# An antibody Fv against a stress-response A/B barrel protein

A glutamate stands in a loop of otherwise uncharged residues, between a leucine and a glycine-proline pair. This loop, a neighbouring helix and other nearby loops form the binding site on the target, a stress-response A/B barrel domain-containing protein from Thalassiosirophycidae. All structures and effects on binding described here are computed, not measured.

Target sequence: MATVVDHIVLLKVRPDATDEEIKRLFDGTANLKAIPGVISITIGATFVEPWMGDRRGGYTHALSCRLESKEALKLYQDHELHTKFKMDCIVPILEGPLLAVDYESVVVVAGDSK

Starting Fv: VH: QVQLVQSGAEVKKPGSSVKVSCKASGGTLSRHLVSWVRQAPGQGLEWMGWILPIRGTTNYAQKFQGRVIITADESSNTAYMELNSLKSEDTAVYYCAKLPPTRNPENPKNAFYYLDIWGQGTMVTVSS VL: DIVLTQTPLSLPVSLGDQASISCRSSQSLLDDMEQLGLHWYLQKPGQSPKLLIYKLMLRASGVPDRFSGSGSGTDFTLKISRVEAEDLGVYFCSQADEDPRITFGAGTKLELK

Structure prediction before any mutation:
């Protein structure tokens, strides 16, 4: 089993953010996968279905970045591509402060069955 | 393109009350925090409080607690500020100003609090 | 309660000068999200204040690129690279506390020598 680092970011995107601003946010994540030590990166809009309670706390989007190590996380956060992405694509569309958490995780691959 | 238009200048006697209106056009105020800020002649800006019209929730500066009442009427897209027990020190220009809209009206905290659009101001003069 | 201390209170300039206005917060803003809570307004003579710089460094609509904002911790700066006549007026910084309650600095008057 491999241990990796997950970096989860929750965003409060302004209600008046334009479709172009949202597209820039989504497209901008593509450049981040080039940063050494990034295993995977995903981004999506949060949702509530009729059968769910709304527990989102006002967070509209989530970005998930899986990294090889804590050292890779530091290099990722300091990387010029990440800094540019944050300043160009995230900060202008934020309604309020983002929430970020980092944790070490054990990778368990689905489909290791009988 | 939201614009804020305030009611006209008022002259008041000490001990009376004033109610200033702030009507929005070009968009609804319902999901915008609406702040009131005053400026005494030759002085700086003093924040008085805000309201979130869709919920009616308010927050007041400590200095004005008990004297200020901020309200909103969603049907007329208008916010109001009432200041009671007026003193000569309350002579000032009173501005309404709005924040950007919020997605989370149940908890309008945890945002960046900048005032992106301001009304033209309402002069309130308190004199005998 | 947050106190924002602006210096100088009056800044005489000639047109074309660089200008620098300081805002010091009594509350240290060390986290990069916290620093985005520092904003600037310009009140031109006879007018309402208008948003100038928000989220520390973003220019409001119509604000020319000669205006820039920066800072961290307790010390924040608004810079004007080449002062023009339309830039004259009073500059205010602002911040909110946890309540939230908005606080303004006392203002810096940018005026001709």
């Amino acid at each position: 089993m491999a241990t990796v680092v997950d970096h989860i970011v929750l965003l409060k995107v302004r209600p008046d953010a334009t479709d172009e601003e949202i597209k820039r946010l989504f497209d901008g994540t593509a450049n981040l996968k080039a940063i050494p030590g990034v295993i995977s990166i995903t981004i999506g809009a949060t949702f509530v279905e009729p059968w769910m309670g709304d527990r989102r706390g006002g967070y509209t989007h989530a970005l998930s970045c899986r990294l090889e190590s804590k050292e890779a996380l530091k290099l990722y956060q300091d990387h010029e591509l990440h800094t540019k992405f944050k300043m160009d694509c995230i900060v202008p569309i934020l309604e309020g402060p983002l929430l970020a958490v980092d944790y070490e995780s054990v990778v368990v691959v689905a489909g290791d069955s009988k | 393109q939201v614009q804020l238009v305030q009611s006209g200048a008022e002259v008041k006697k000490p001990g009376s009350s004033v109610k200033v209106s702030c009507k929005a056009s070009g968009g609804t105020l319902s999901r915008h925090l609406v702040s009131w800020v005053r400026q005494a002649p030759g002085q700086g800006l003093e924040w008085m409080g805000w309201i979130l019209p869709i919920r009616g929730t308010t927050n007041y500066a400590q200095k004005f607690q008990g004297r200020v009442i901020i309200t909103a009427d969603e049907s007329s897209n208008t916010a109001y500020m009432e200041l009671n027990s007026l003193k000569s020190e309350d002579t000032a220009v009173y501005y309404c100003a709005k924040l950007p809209p919020t997605r989370n009206p149940e908890n309008p905290k945890n945002a960046f609090y900048y005032l992106d659009i301001w009304g033209q101001g309402t002069m309130v003069t308190v004199s005998s | 309660d947050i106190v924002l201390t602006q210096t100088p209170l009056s800044l005489p300039v000639s047109l074309g000068d660089q200008a620098s206005i300081s805002c010091r917060s009594s509350q240290s803003l060390l986290d990069d999200m916290e620093q985005l809570g520092l904003h600037w307004y310009l009140q031109k003579p006879g007018q309402s204040p208008k948003l100038l710089i928000y989220k520390l460094m973003l220019r409001a609509s119509g604000v020319p690129d000669r205006f820039s904002g920066s800072g961290s911790g307790t010390d924040f700066t608004l810079k004007i690279s080449r002062v023009e006549a339309e830039d004259l007026g009073v500059y205010f910084c602002s911040q909110a506390d946890e309540d939230p309650r908005i606080t303004f600095g006392a203002g810096t008057k940018l005026e001709l020598k």

HC and LC mark the binder's heavy and light chains, and residues with neither prefix belong to the target. Numbering runs sequentially along each chain, not by an antibody scheme.

The starting Fv, our initial lead, lays CDR-H3 against that glutamate, Glu95, and the loop around Pro15. CDR-L1 and CDR-L2 cover helix residues Lys86, Met87, Val91 and Pro92, along with nearby Leu94, Pro97 and Leu98.

## CDR-H3 along the Glu95 loop

The first candidate swaps HC Arg103 to Asn and HC Phe112 to Tyr, and is predicted to bind more tightly than the starting Fv. Like the arginine, HC Asn103 packs on Pro15 and Thr60, hydrogen-bonds to the Val13 backbone and reaches Glu95 through its own backbone. It also adds a hydrogen bond to Glu95, plausibly because a short polar side chain fits beside the carboxylate. HC Tyr112 keeps the backbone pairing with Glu95 but loses Leu94, while HC Ala111 now packs on Glu95. Both swaps carry forward as the current lead.

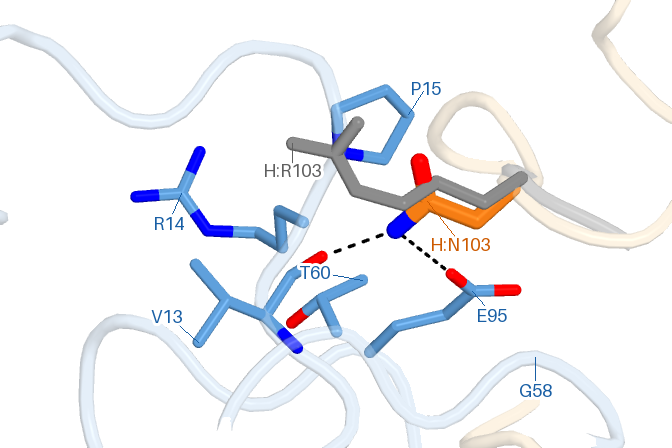
HC Arg103 to Asn, with the old side chain in gray, the new one in orange, and target residues including Val13, Pro15, Thr60 and Glu95 in blue. Only one of the repeated predictions is pictured each time, with dashes for its possible hydrogen bonds; the description keeps to bonds found in a majority of the models.

With HC Tyr112 to Asp and LC Leu36 to Phe, the binder likely ranks far below the current lead. No reliable pose emerges, so any explanation rests on the old contacts. Aspartate would replace a ring lying on Glu95, Gly96 and Pro97 with a negative charge near the glutamate, and phenylalanine might crowd Val91. Neither is kept.

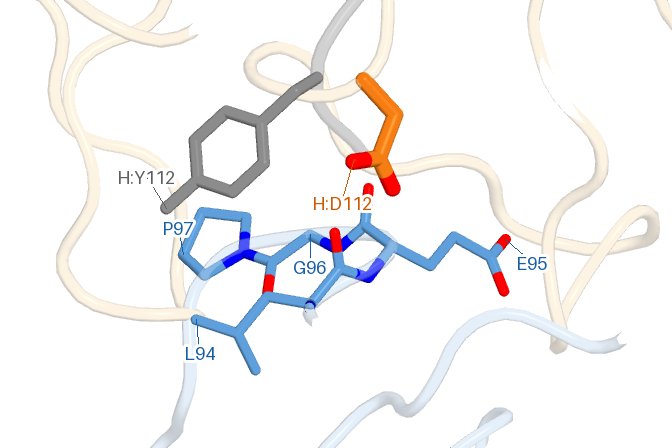
HC Tyr112 to Asp, laid onto the earlier design's pose, beside Leu94, Glu95, Gly96 and Pro97.

With HC Pro101 to Gly and HC Ala111 to Leu in place, predicted binding is much weaker than for the current lead. The proline rests on Pro15 and Asp16, whereas glycine only grazes Pro15 and Glu95. HC Leu111 still packs on Glu95, but the added bond from HC Asn103 disappears, as do backbone bonds from HC Lys109 and HC Asn110 to Lys12. Losing a rigid proline may loosen the whole CDR, though the swaps are not separated. The lead stands.

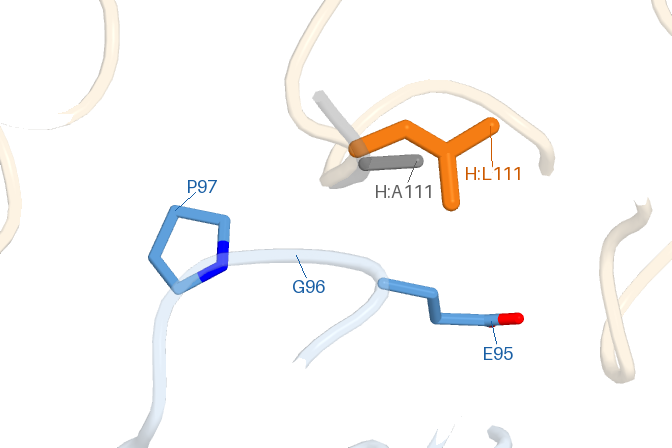
HC Ala111 to Leu, next to Glu95, Gly96 and Pro97.

Once HC Asn103 to Val and HC Ala111 to Met are made, the binder is expected to bind about as well as before. Valine cannot form side-chain hydrogen bonds, but keeps the backbone bond to Glu95 and packs against Lys12, Pro15, Gly58, Thr60 and Glu95. Methionine, like alanine, lies on Glu95. Elsewhere, HC Tyr112 gains Leu94, LC Met33 trades Leu94 for Lys86, and HC Asn110 loses its backbone bond to Lys12. Broader packing may offset the lost polar contacts. The lead does not change.

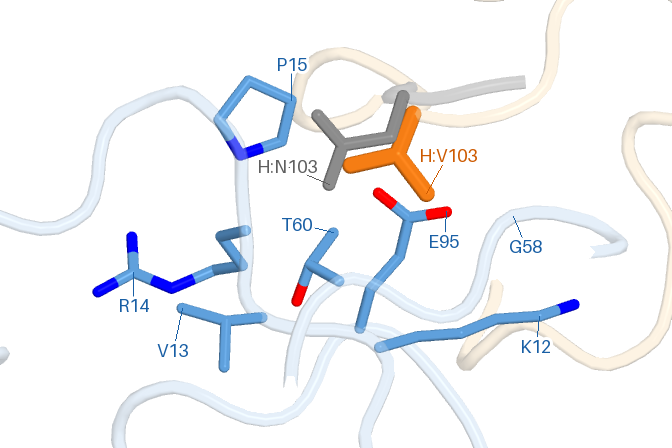
HC Asn103 to Val, surrounded by Lys12, Pro15, Gly58, Thr60 and Glu95.

With HC Asn103 to Ser and HC Tyr112 to Phe, the binder likely ranks above the current lead. Serine gives up Val13 and Thr60, and HC Asn104 leaves Gly58, but the packing on Pro15 and the hydrogen bonding to Glu95 survive. The restored phenylalanine regains Leu94. This candidate becomes the current lead. It differs from the start only at HC 103, so that net gain belongs to serine, whose small hydroxyl seems well suited to Glu95.

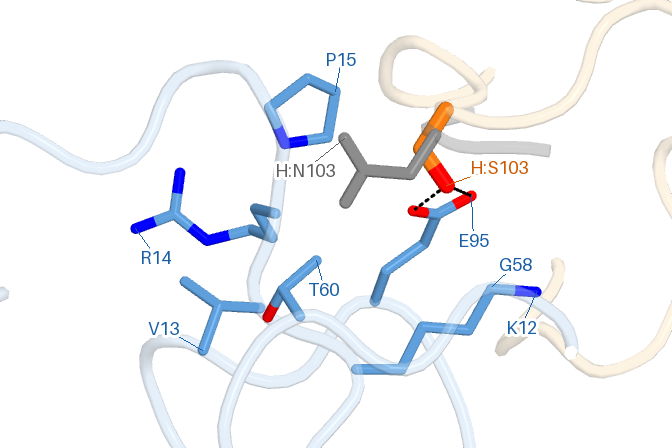
HC Asn103 to Ser, with Val13, Pro15, Thr60 and Glu95 nearby.

## The helix and the Pro15 loop

With HC Phe112 to Tyr and LC Lys55 to Trp in place, modelled binding is far weaker than for the current lead, and the complex has no dependable pose. Despite the like charge of nearby Arg14, LC Lys55 donates hydrogen bonds to the backbone of Val91, Pro92 and Leu94. An amine suits the free carbonyls at a helix end in a way that a bulky indole cannot. Since an earlier lead accommodates HC Tyr112, tryptophan is the likelier culprit. Both swaps are dropped.

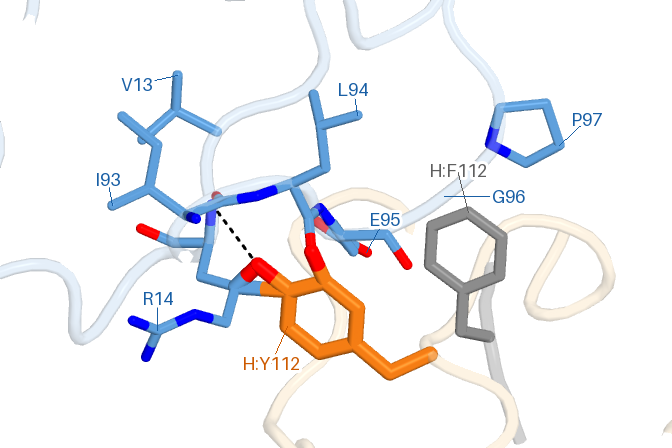
HC Phe112 to Tyr, against Leu94, Glu95, Gly96 and Pro97.

Once HC Ser103 to Arg and LC Met57 to Leu are introduced, the binder is predicted to bind more loosely. Arginine reaches Thr60 and the backbone of Val13 and Arg14, but lacks serine's side-chain bond to Glu95, and HC Lys109 releases Lys12. LC Leu57 packs on Met87 as methionine does. The decline agrees with the earlier advantage of serine over arginine, although leucine may contribute. The lead is retained.

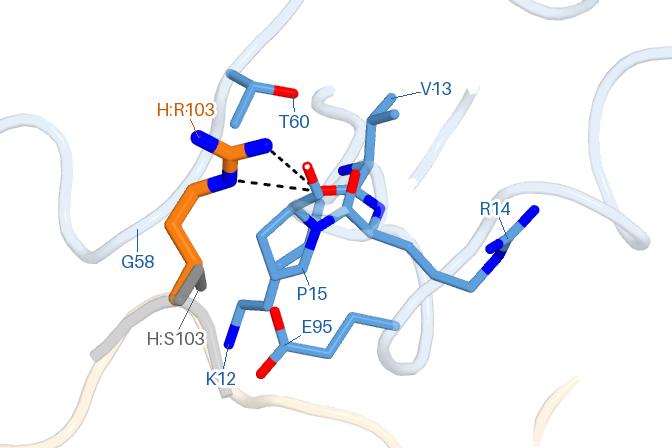
HC Ser103 to Arg, near Val13, Arg14, Pro15, Thr60 and Glu95.

With HC Ser103 to Lys and LC Asp32 to Gln, the binder likely falls well below the current lead. Lysine forms no salt bridge with Glu95 and keeps only the backbone bond. HC Pro101 lifts off Pro15 and Asp16, HC Thr102 settles on Glu95, and HC Asn110 bonds to Lys12 through its side chain instead of its backbone. At the helix, glutamine reduces the Lys86 salt bridge to a neutral hydrogen bond. Either swap could be costly, and neither carries forward.

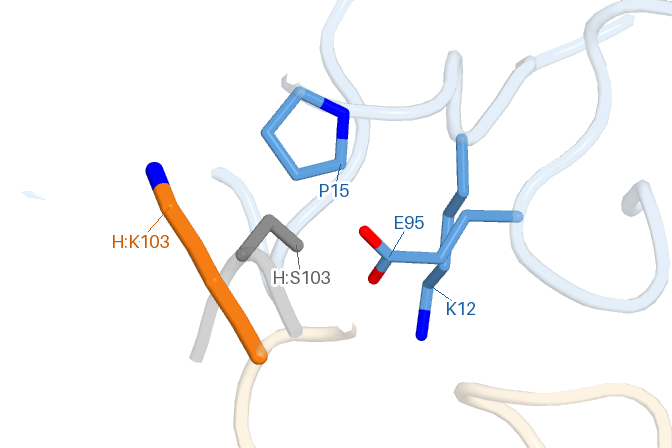
HC Ser103 to Lys, beside Lys12, Pro15 and Glu95.

With LC Leu36 to Thr and LC Leu58 to Ile in place, predicted binding is much weaker, and the pose is too uncertain to read. In the current lead, both leucines cover Val91, and LC Leu58 also touches Pro92. The replacements branch close to the backbone, and threonine is shorter and polar, so they may fit this greasy helix face poorly. The leucines stay.

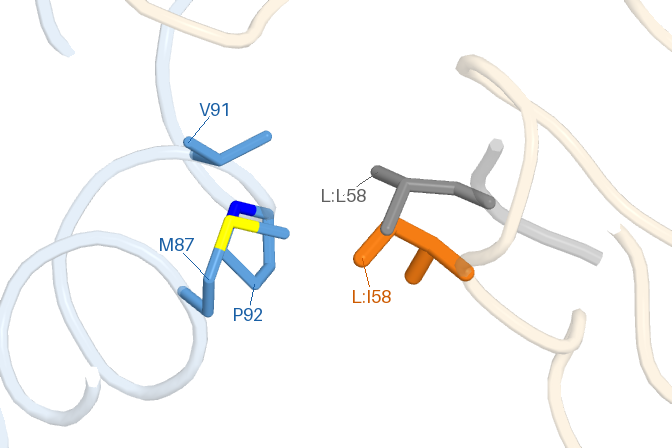
LC Leu58 to Ile, by Met87, Val91 and Pro92.

Once HC Thr102 to Asn and HC Ser103 to Gly go in, the binder is expected to bind far more loosely. HC 102 only brushes Pro15 and Glu95 with either side chain. Glycine keeps the backbone bond to Glu95 but loses the hydroxyl bond and the packing on Pro15. HC Asn104 gains Gly58, while HC Lys109 and HC Ala111 lose Lys12 and Glu95, respectively. A more flexible, less anchored loop is a plausible cause. The lead holds.

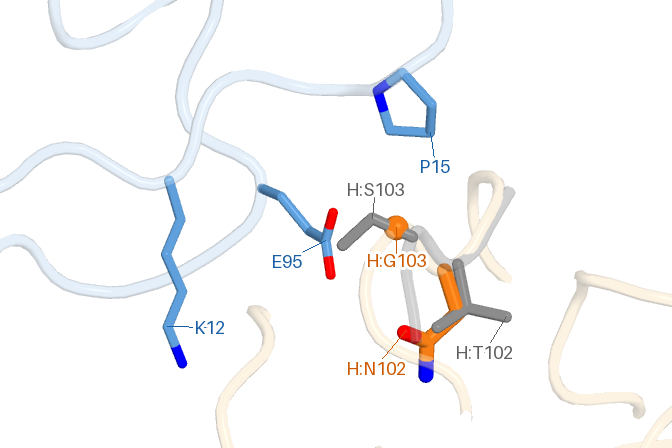
HC Ser103 to Gly and HC Thr102 to Asn, alongside Lys12, Pro15 and Glu95.

## The hydrophobic patch around Pro97

With LC Met33 to Leu and LC Ala96 to Ser, the binder likely ranks far behind the current lead. Methionine spans Leu94, Pro97 and Leu98, while the shorter leucine reaches only Leu98. LC 96, in CDR-L3, makes no lasting target contact in either form. Lost coverage is the visible explanation, though serine could act indirectly. Neither swap is kept.

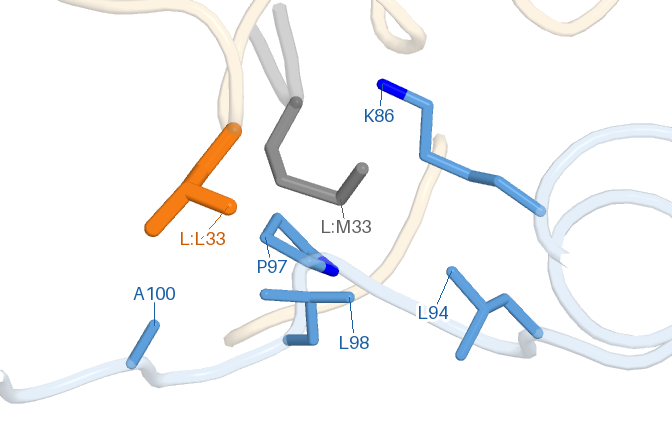
LC Met33 to Leu, facing Leu94, Pro97 and Leu98.

With HC Lys109 to Val and LC Met33 to Trp in place, computed binding is far weaker than for the current lead. Valine loses the backbone bond to Lys12 and hardly meets that residue. Tryptophan keeps Leu94 and Leu98 and adds Lys86 and Ile90, but misses Pro97. Extra bulk apparently does not make up for the lost contacts, and the lead is unchanged.

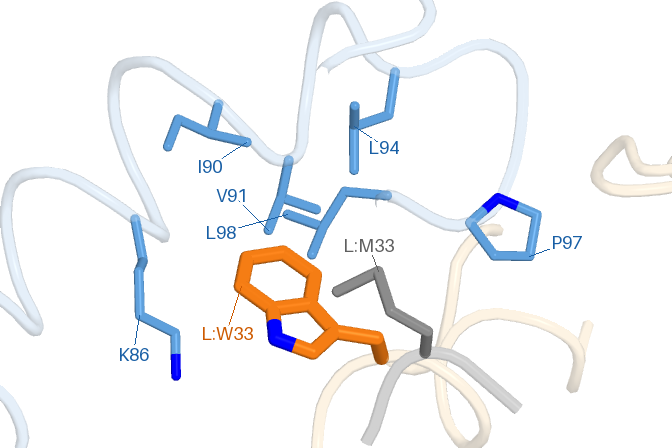
LC Met33 to Trp, among Lys86, Ile90, Leu94, Pro97 and Leu98.

Once HC Phe112 to Leu and LC Met57 to Ser are made, the binder is predicted to hold the target much more loosely. Leucine retains Gly96 and Pro97 but loses Leu94 and Glu95, backbone pairing included. HC Asn110 picks up the Glu95 backbone, yet the backbone bonds to Lys12 and the packing of HC Ala111 vanish. Serine scarcely reaches Met87. The ring may help position CDR-H3, though both swaps remove hydrophobic surface. Both are discarded.

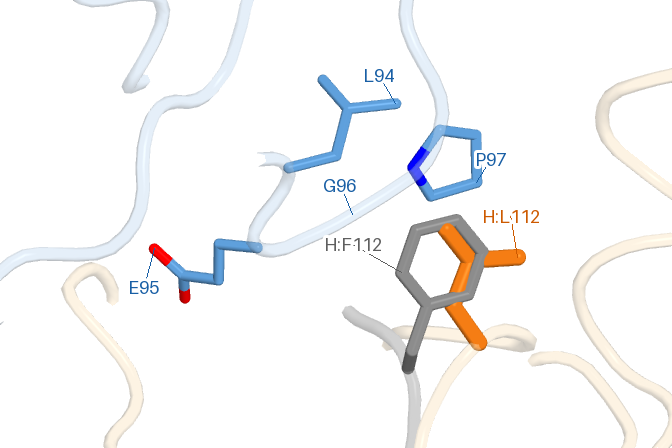
HC Phe112 to Leu, over Leu94, Glu95, Gly96 and Pro97.

With LC Met33 to Leu and LC Asp97 to Asn, the binder likely ranks far below the current lead. Leucine touches Lys86 and Leu98 but again misses Leu94 and Pro97. LC 97 has no consistent target contact before or after. CDR-H3 also loses its backbone bonds to Lys12 and the HC Ala111 contact, which the local changes do not explain. A repeated drop with a different partner casts suspicion on LC Leu33, and the lead stays.

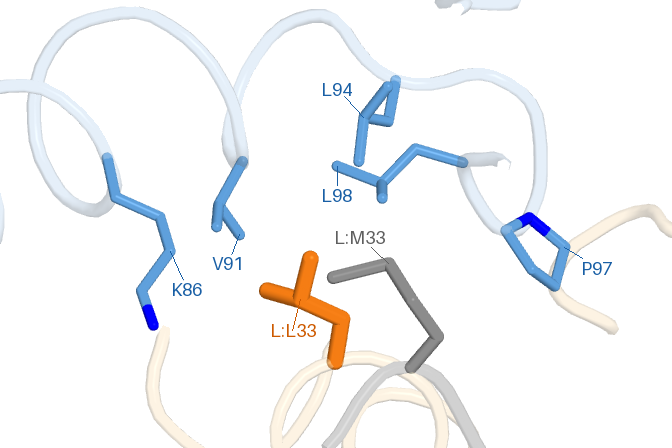
LC Met33 to Leu, near Lys86, Leu94, Pro97 and Leu98.

## What the target wants

The best design is the fifth candidate, whose only net swap is HC Arg103 to Ser. It has a confidently modelled interface and is predicted to bind far better than the start.

Final Fv: VH: QVQLVQSGAEVKKPGSSVKVSCKASGGTLSRHLVSWVRQAPGQGLEWMGWILPIRGTTNYAQKFQGRVIITADESSNTAYMELNSLKSEDTAVYYCAKLPPTSNPENPKNAFYYLDIWGQGTMVTVSS VL: DIVLTQTPLSLPVSLGDQASISCRSSQSLLDDMEQLGLHWYLQKPGQSPKLLIYKLMLRASGVPDRFSGSGSGTDFTLKISRVEAEDLGVYFCSQADEDPRITFGAGTKLELK

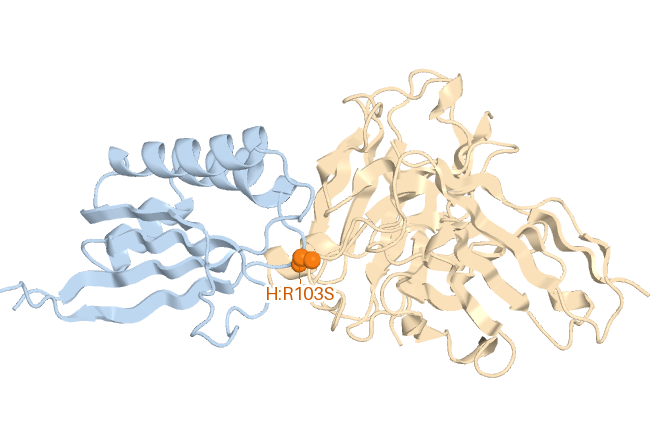
The whole final complex, with the target in pale blue, the binder in pale orange and the side chain changed from the start, HC Ser103, as orange spheres.

The predictions favor a compact side chain at HC 103, preferably serine, which touches Pro15 and hydrogen-bonds to Glu95. The other preferences are less certain because they come from paired swaps. In CDR-H3, they favor an aromatic ring at HC 112 over the Glu95 loop, proline at HC 101 against Pro15, and intact backbone bonds from HC 109 and HC 110 to Lys12.

On the light chain, the predictions favor an acid at LC 32 for Lys86, a flexible methionine at LC 33 reaching Pro97, and lysine at LC 55 for the backbone carbonyls. Hydrophobic LC Leu36, LC Met57 and LC Leu58 cover the helix. The changes to avoid are glycine at HC 101 or HC 103, long basic side chains at HC 103, non-aromatic residues at HC 112, and swaps that uncover Pro97 or the helix face.